# Mutating a minibinder against acylphosphatase

Target, acylphosphatase: MVCHYLVKGRVQGVGFRWFVHREASAIGLHGWVRNTDDGEVEVVAAGEAEDLAELKEALRKGSRGSRVDAVVEHELVESEGEGLGPFQIEGAW

Starting binder: MSVREQLRELARIIETGDEDRARQKMEDILGGLEDPSLSIDELAGEADDYLDAWAIVKAHLRRVGSPELRAQAKEFHERYHREAMRRLAQ

Backbone model:
Amino acid sequence: MVCHYLVKGRVQGVGFRWFVHREASAIGLHGWVRNTDDGEVEVVAAGEAEDLAELKEALRKGSRGSRVDAVVEHELVESEGEGLGPFQIEGAW
Amino acid sequence: MSVREQLRELARIIETGDEDRARQKMEDILGGLEDPSLSIDELAGEADDYLDAWAIVKAHLRRVGSPELRAQAKEFHERYHREAMRRLAQ
């Protein structure tokens, strides 16, 4: 199962990508996280439905110092999850 | 000096070819991350700036970095990731 998340609020400049990386990796999800140009955080994650639900709850809580106003979730088609590796911060290395 | 400016300075040092100075700058940046006077909020901001600025260093390494310097930069990046993750988990 593959989901796309758009996290709205005060979520950039507060360590949120590091938080998402830690949570998603601990759960065992594949995918990535990045900052968008309009001040949001974008996540694509692949895994079991129960694991993705755990990630969504973590996103709603947010990192220390963040304020999460909304988590917009969309399920993606299976082909959009092909080629996703272990969870990473996009552009880091 | 912010981590963003420190990474820009690292990129400039890499362009000079002075690899000893580049390695020292990497250690300085890691040392700053371990500064016990940083609050969690300050650390979070610096770590986000690191993510945004690291692409600059990668571009310079790909153009002019020796294989040895690239390996050292990769180790530096992994060390920074581990320490930032550890500190931000508190």

All structures here are computed models, and the binding outcomes are predictions drawn from them rather than measurements.

## Round 1: A44I + A47L

On binder helix 3, A44 touches target V14, while A47 touches target W18 and hydrogen-bonds to it through the backbone. From what the model says, A44I + A47L likely diminishes binding, so the starting design stays. Both positions keep their partners, but binder D48 loses its hydrogen bond to the target V14 backbone. The added bulk may hold the helix away from the target.

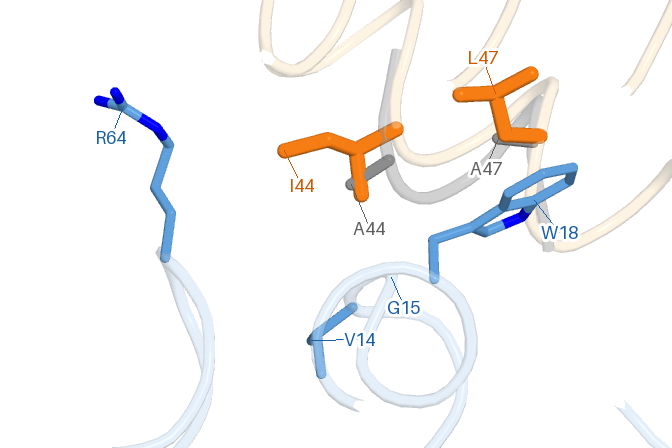
A44I + A47L near target V14, G15 and W18, with old side chains gray, new ones orange and target residues blue. The close-ups each come from a single predicted structure, whose polar contacts are dashed; the text follows the consensus of the predictions, so the two can differ.

## Round 2: A44V

A44V alone places a branched side chain against target V14. Per the model, it probably impairs recognition of the target, and it is dropped. The contact persists, but binder D48 loses hydrogen bonds to the backbone of target V14 and G15, suggesting that even valine crowds this loop.

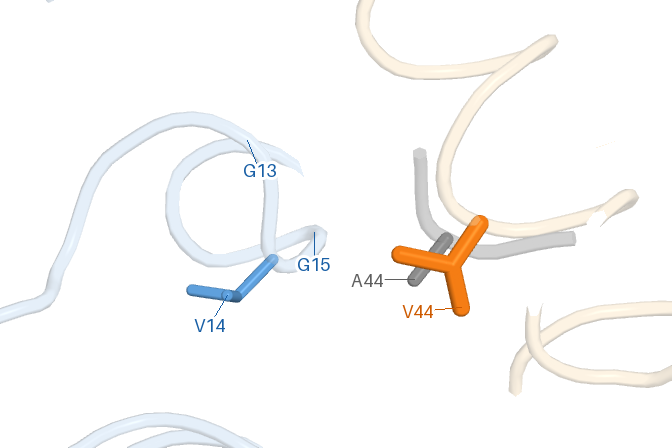
A44V beside target G13, V14 and G15.

## Round 3: D48S + Y50E

On helix 3, binder D48 hydrogen-bonds to the backbone of target G13, V14 and G15 and forms a salt bridge with target R17. Binder Y50 only grazes target W18. When D48S + Y50E is introduced, the predicted complex is far weaker, and the pair is discarded. The binder has no reliable placement. Losing a carboxylate suited to both backbone amides and arginine is a plausible cause, though Y50E may contribute.

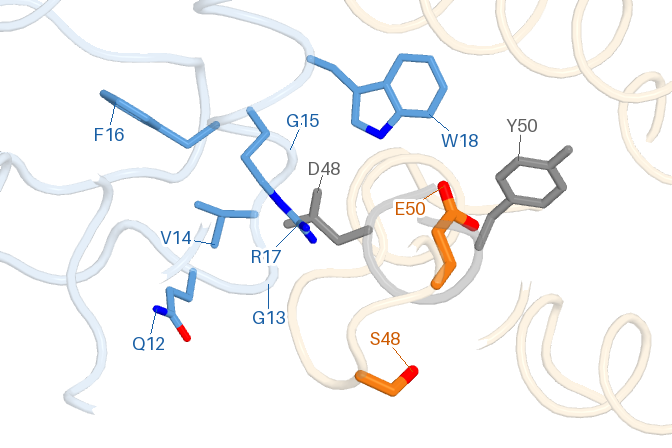
D48S + Y50E overlaid on the earlier pose, with target Q12 through W18.

## Round 4: A47V + Q90W

Binder A47 lies against target W18, whereas Q90, at the binder's tail, has no lasting partner. From what the model says, A47V + Q90W likely diminishes binding greatly, so neither is kept. The binding geometry becomes uncertain. Valine may crowd target W18, but the mutations' effects cannot be separated.

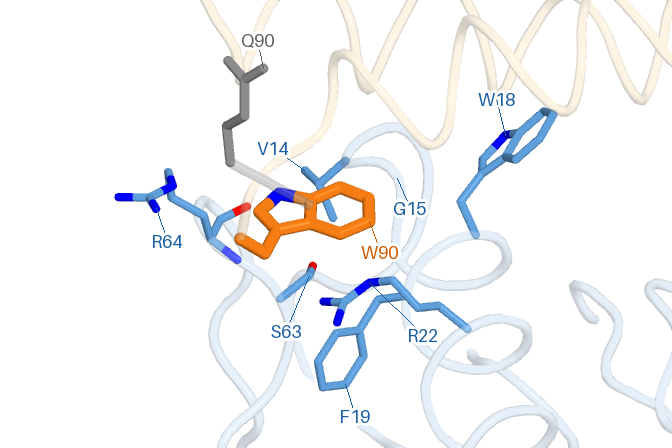
Q90W overlaid on the earlier pose, with target residues including W18, F19 and R22.

## Round 5: A44N + H81L

Binder A44 meets target V14, and H81, on binder helix 4, meets target W18 and I89. Per the model, A44N + H81L probably impairs recognition severely, and the starting design stands. No dependable arrangement emerges. Crowding at position 44 or loss of the flat ring at 81 could be responsible.

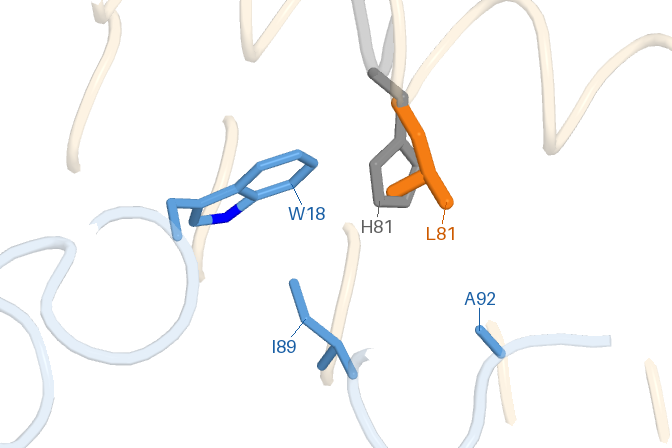
H81L with target W18, I89 and A92.

## Round 6: I40P + S66D

Binder I40, early in helix 3, touches target R64, while binder loop residue S66 makes no steady contact. When I40P + S66D is introduced, the predicted complex is tighter, making this the best design so far. P40 still touches target R64 and D66 has no partner, so the contacts do not explain the gain. Proline often suits a helix's first turn and might steady it here.

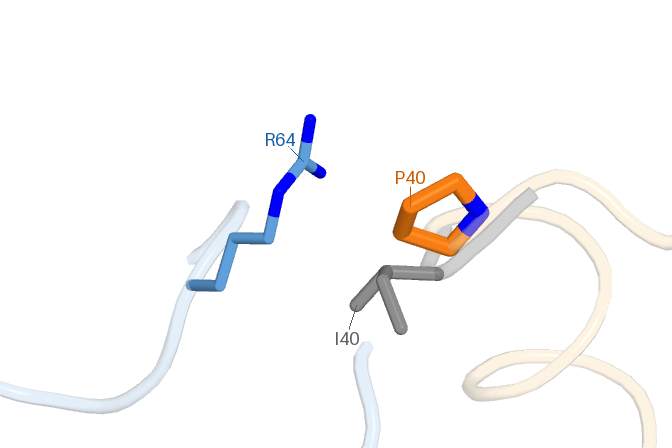
I40P beside target R64.

## Round 7: L51F

Binder L51, on helix 3, nestles among target R17, W18 and I89. From what the model says, L51F likely diminishes binding sharply, and leucine stays. The variant cannot be placed with confidence, perhaps because a rigid ring does not fit the space leucine fills.

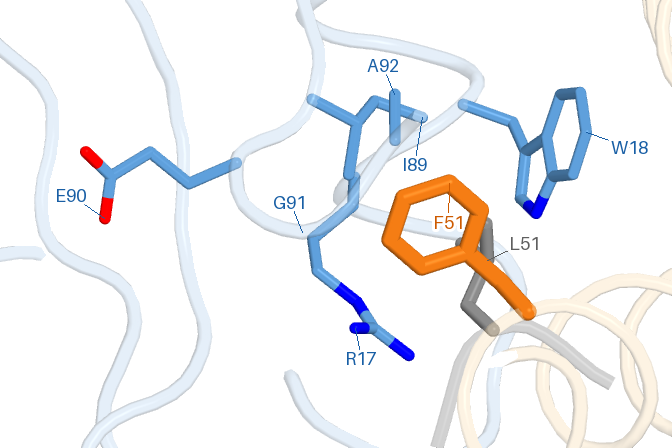
L51F among target R17, W18 and I89 through A92.

## Round 8: A44H + M85N

Binder A44 touches target V14, and M85, on binder helix 4, spans target W18, H21 and R22. Per the model, A44H + M85N probably impairs recognition severely, and both are dropped. H44 touches target V14 and G15, while N85 reaches only target W18. Crowding at the loop and loss of methionine's long nonpolar reach may both matter.

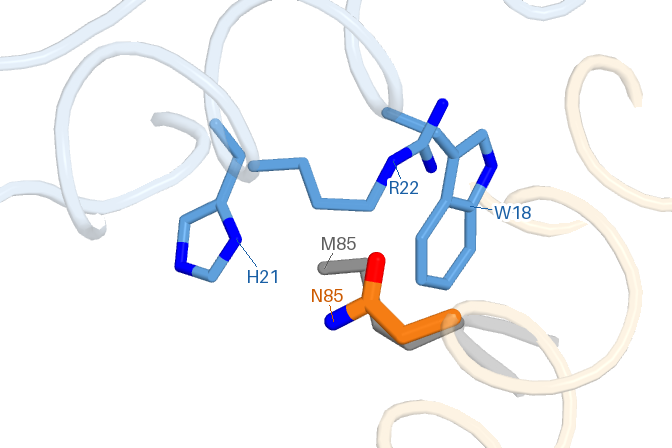
M85N with target W18, H21 and R22.

## Round 9: A44D + D48T

Binder A44 and D48 both meet the target's G13–G15 loop, and D48 also pairs with target R17. When A44D + D48T is introduced, the modelled complex is far weaker, so the pair is set aside. No trustworthy pose remains. A carboxylate one helical turn earlier apparently cannot stand in for D48, and may itself crowd the loop.

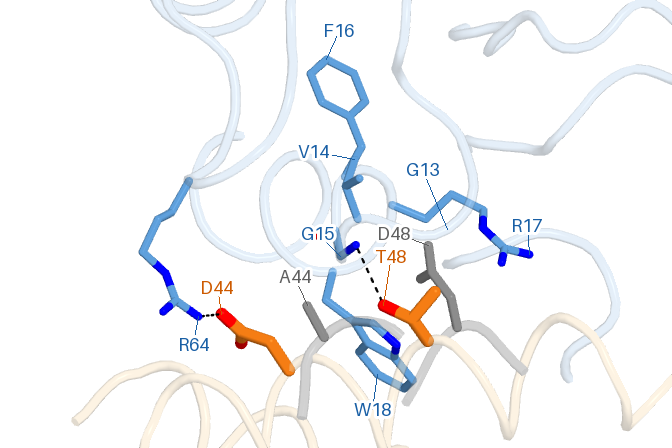
A44D + D48T with target G13 through W18 and R64.

## Round 10: H81F

In the best design so far, binder H81 touches just target W18. From what the model says, H81F likely enhances binding, and it is carried forward. F81 contacts target W18, H21 and I89, while target W93 gains contacts with binder K58 and E78 and loses binder W54. A larger, nonpolar ring probably fills this largely hydrophobic patch better.

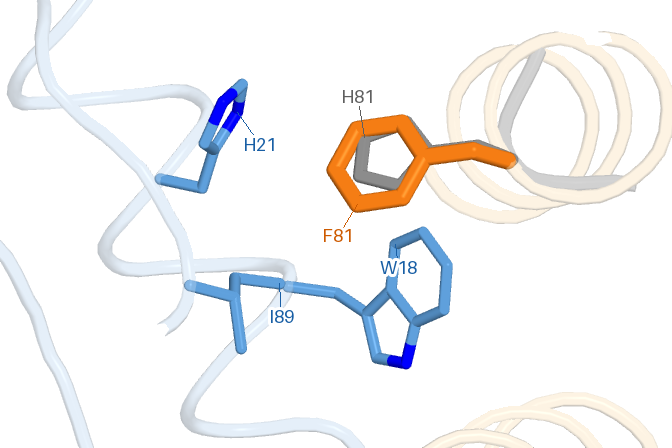
H81F among target W18, H21 and I89.

## Round 11: A84W + M85Y

On helix 4, binder A84 touches target W18, and binder M85 now touches target W18 and R22. Per the model, A84W + M85Y probably impairs recognition greatly, and it is rejected. Those contacts survive and Y85 adds target H21, but binder K58 and E78 lose their new interactions with target W93. The bulky neighboring rings may shift how the binder sits.

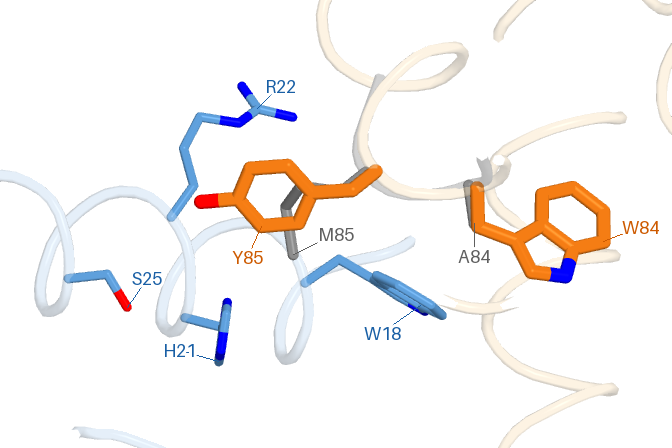
A84W + M85Y with target W18, H21, R22 and S25.

## Round 12: K58L + A84L

Binder K58, on helix 3, hydrogen-bonds to the backbone of target G91 and W93, and binder A84 faces target W18. When K58L + A84L is introduced, the predicted complex is about as tight as before, so neither is adopted. L58 rests on target W93, and L84 on target W18. Nonpolar packing may offset the lost hydrogen bonds, or those bonds may contribute little.

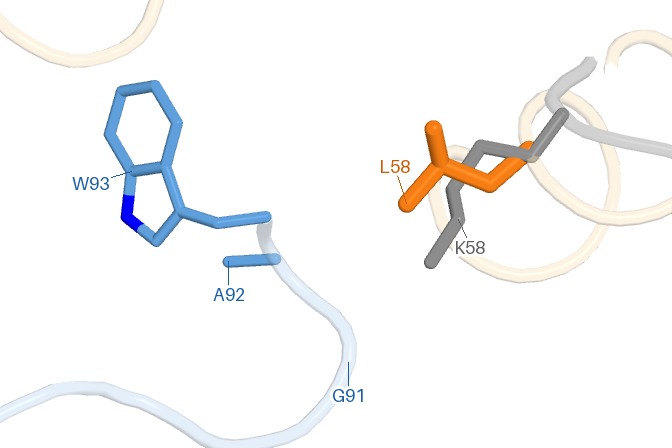
K58L beside target G91, A92 and W93.

## Round 13: K58R

K58R keeps the positive charge of the binder lysine that bonds to target G91 and W93. From what the model says, it likely has no appreciable effect on binding, and lysine stays. R58 touches and hydrogen-bonds to target G91, but the bond to target W93 is lost. This position appears tolerant.

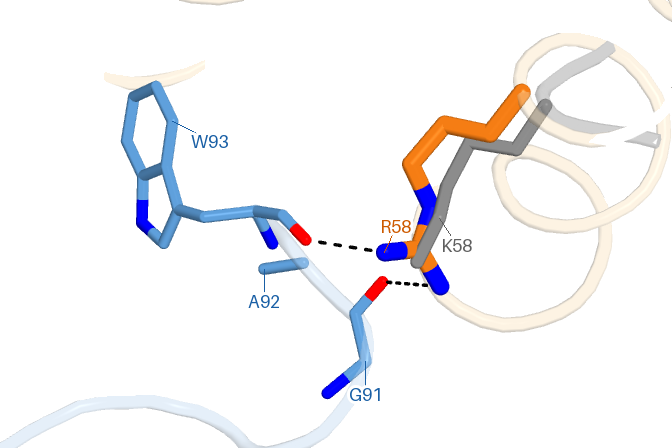
K58R beside target G91, A92 and W93.

## Round 14: R12E

R12E reverses a charge on binder helix 1, at a site with no steady target contact. Per the model, it probably leaves recognition intact, and it is not retained. E12 also lacks a partner, which likely explains the result, although contacts around target W93 rearrange.

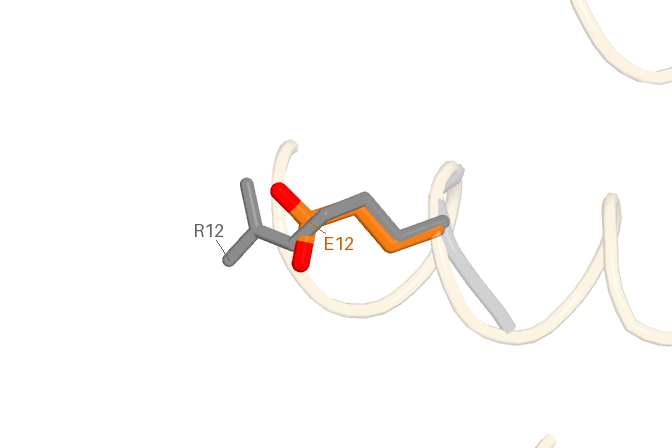
R12E, with no target residue near enough to draw.

## Round 15: L38I + Y50F

Neither binder loop residue L38 nor Y50 on helix 3 now touches the target consistently. When L38I + Y50F is introduced, the predicted complex is tighter, and both join the best design so far. Neither new residue has a steady partner, but binder D48 gains a hydrogen bond to target W18, and binder L51 and W54 pick up target A92 and W93, respectively. Binder K58 and E78 lose contacts. The benefit seems indirect, perhaps through the seating of helix 3, and cannot be assigned to either mutation.

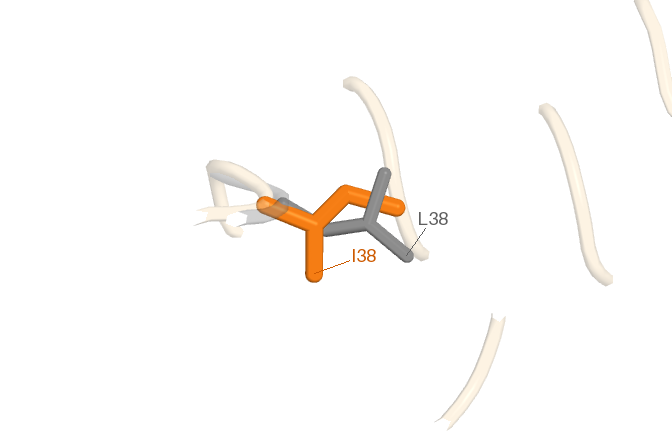
L38I, with no target residue near enough to draw.

## Round 16: K74D

Binder K74, on helix 4, lies against target W93. From what the model says, K74D likely diminishes binding, so lysine remains. D74 loses that contact, and binder L51 and W54 give up their recent gains. A long, positive side chain probably suits the tryptophan ring better than a short, negative one.

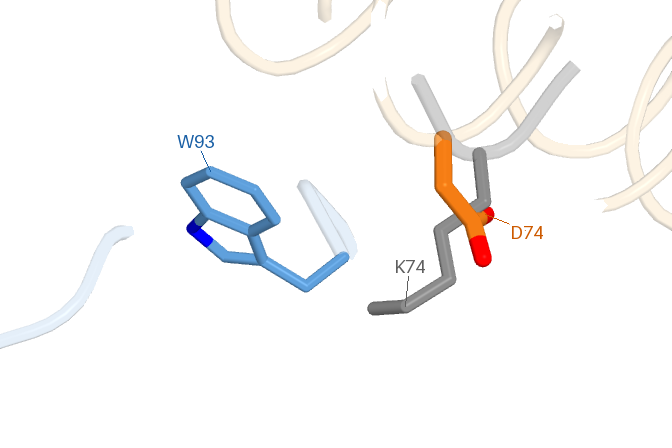
K74D with target W93.

## Round 17: L51Y

Binder L51 now contacts target R17, W18, I89 and A92. Per the model, L51Y probably impairs recognition severely, and it is discarded. As with phenylalanine, the binder's placement becomes unreliable, again suggesting too little room for a ring.

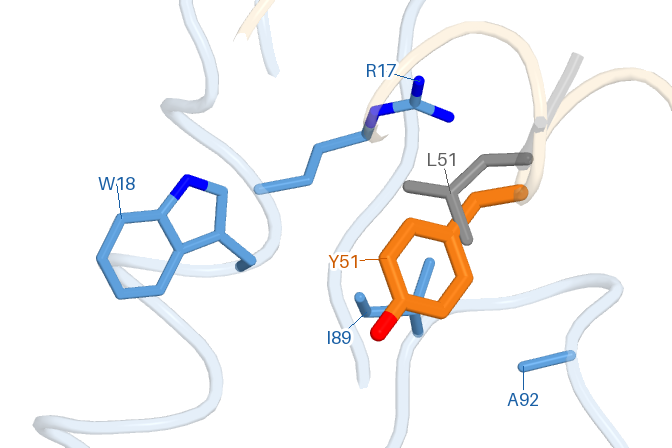
L51Y among target R17, W18, I89 and A92.

## Round 18: L51E

L51E puts a negative charge where the same leucine meets target R17, W18, I89 and A92. When it is introduced, the predicted complex is far weaker, and leucine is retained. No convincing pose is found. Burying a carboxylate among mostly nonpolar groups likely costs more than pairing with target R17 could repay.

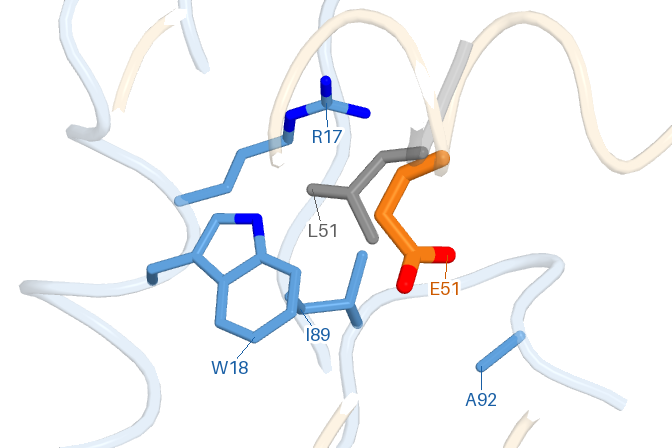
L51E among target R17, W18, I89 and A92.

## Round 19: A84S

A84S adds a hydroxyl where the binder's alanine touches target W18. From what the model says, it likely diminishes binding, and alanine stays. The contacts are unchanged and do not explain the loss, though a polar group may be unwelcome against this ring.

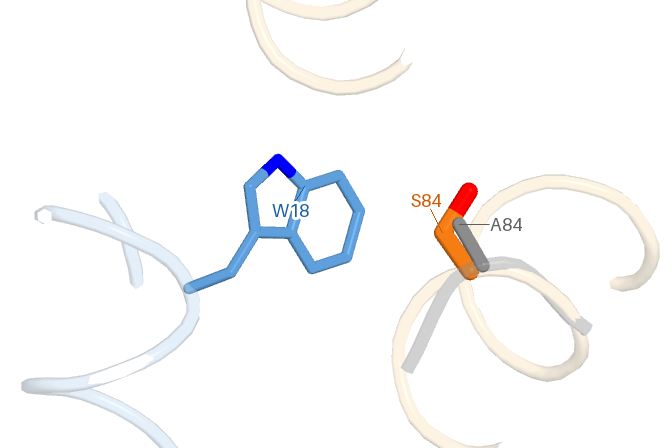
A84S beside target W18.

## The design with L38I + I40P + Y50F + S66D + H81F

The best design overall combines the mutations of rounds 6, 10 and 15. It is predicted to bind far better than the start, with a confidently modelled interface.

Final binder: MSVREQLRELARIIETGDEDRARQKMEDILGGLEDPSISPDELAGEADDFLDAWAIVKAHLRRVGDPELRAQAKEFHERYFREAMRRLAQ

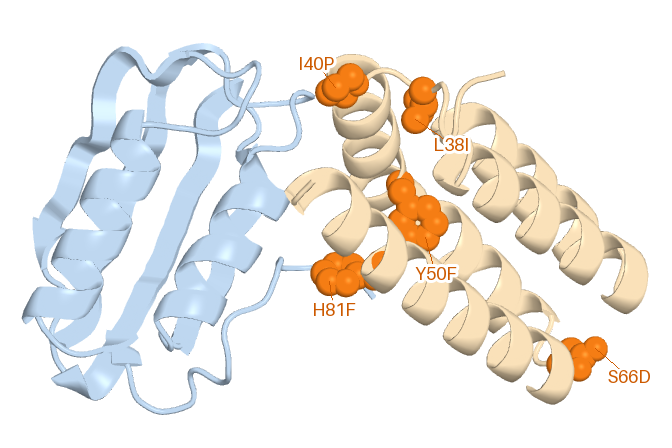
The final complex, with the target pale blue, the binder pale orange and side chains that differ from the start as orange spheres.

## What this target wants from a binder

The predictions favor a polar anchor beside closely fitted nonpolar packing. On binder helix 3, D48 hydrogen-bonds to the target's G13–G15 backbone and joins binder D52 in pairing with target R17. Binder P40 and D41 meet target R64. Alanine is favored at binder positions 44 and 47, and leucine at 51.

On binder helix 4, the predictions favor phenylalanine at 81, with nonpolar A84, M85 and L88 also surrounding target W18. Binder W54, K58, K74 and H77 gather around target W93. Lysine is preferred to aspartate at 74, whereas 58 appears to accept arginine or leucine. Changes outside the contact surface can also help, as L38I + Y50F suggests.

The predictions argue against extra bulk at binder position 44, aromatic or acidic residues at 51, and serine at 84. Replacing binder D48 or M85, enlarging A47 and placing tryptophan at 84 also look risky, although that evidence comes only from paired mutations.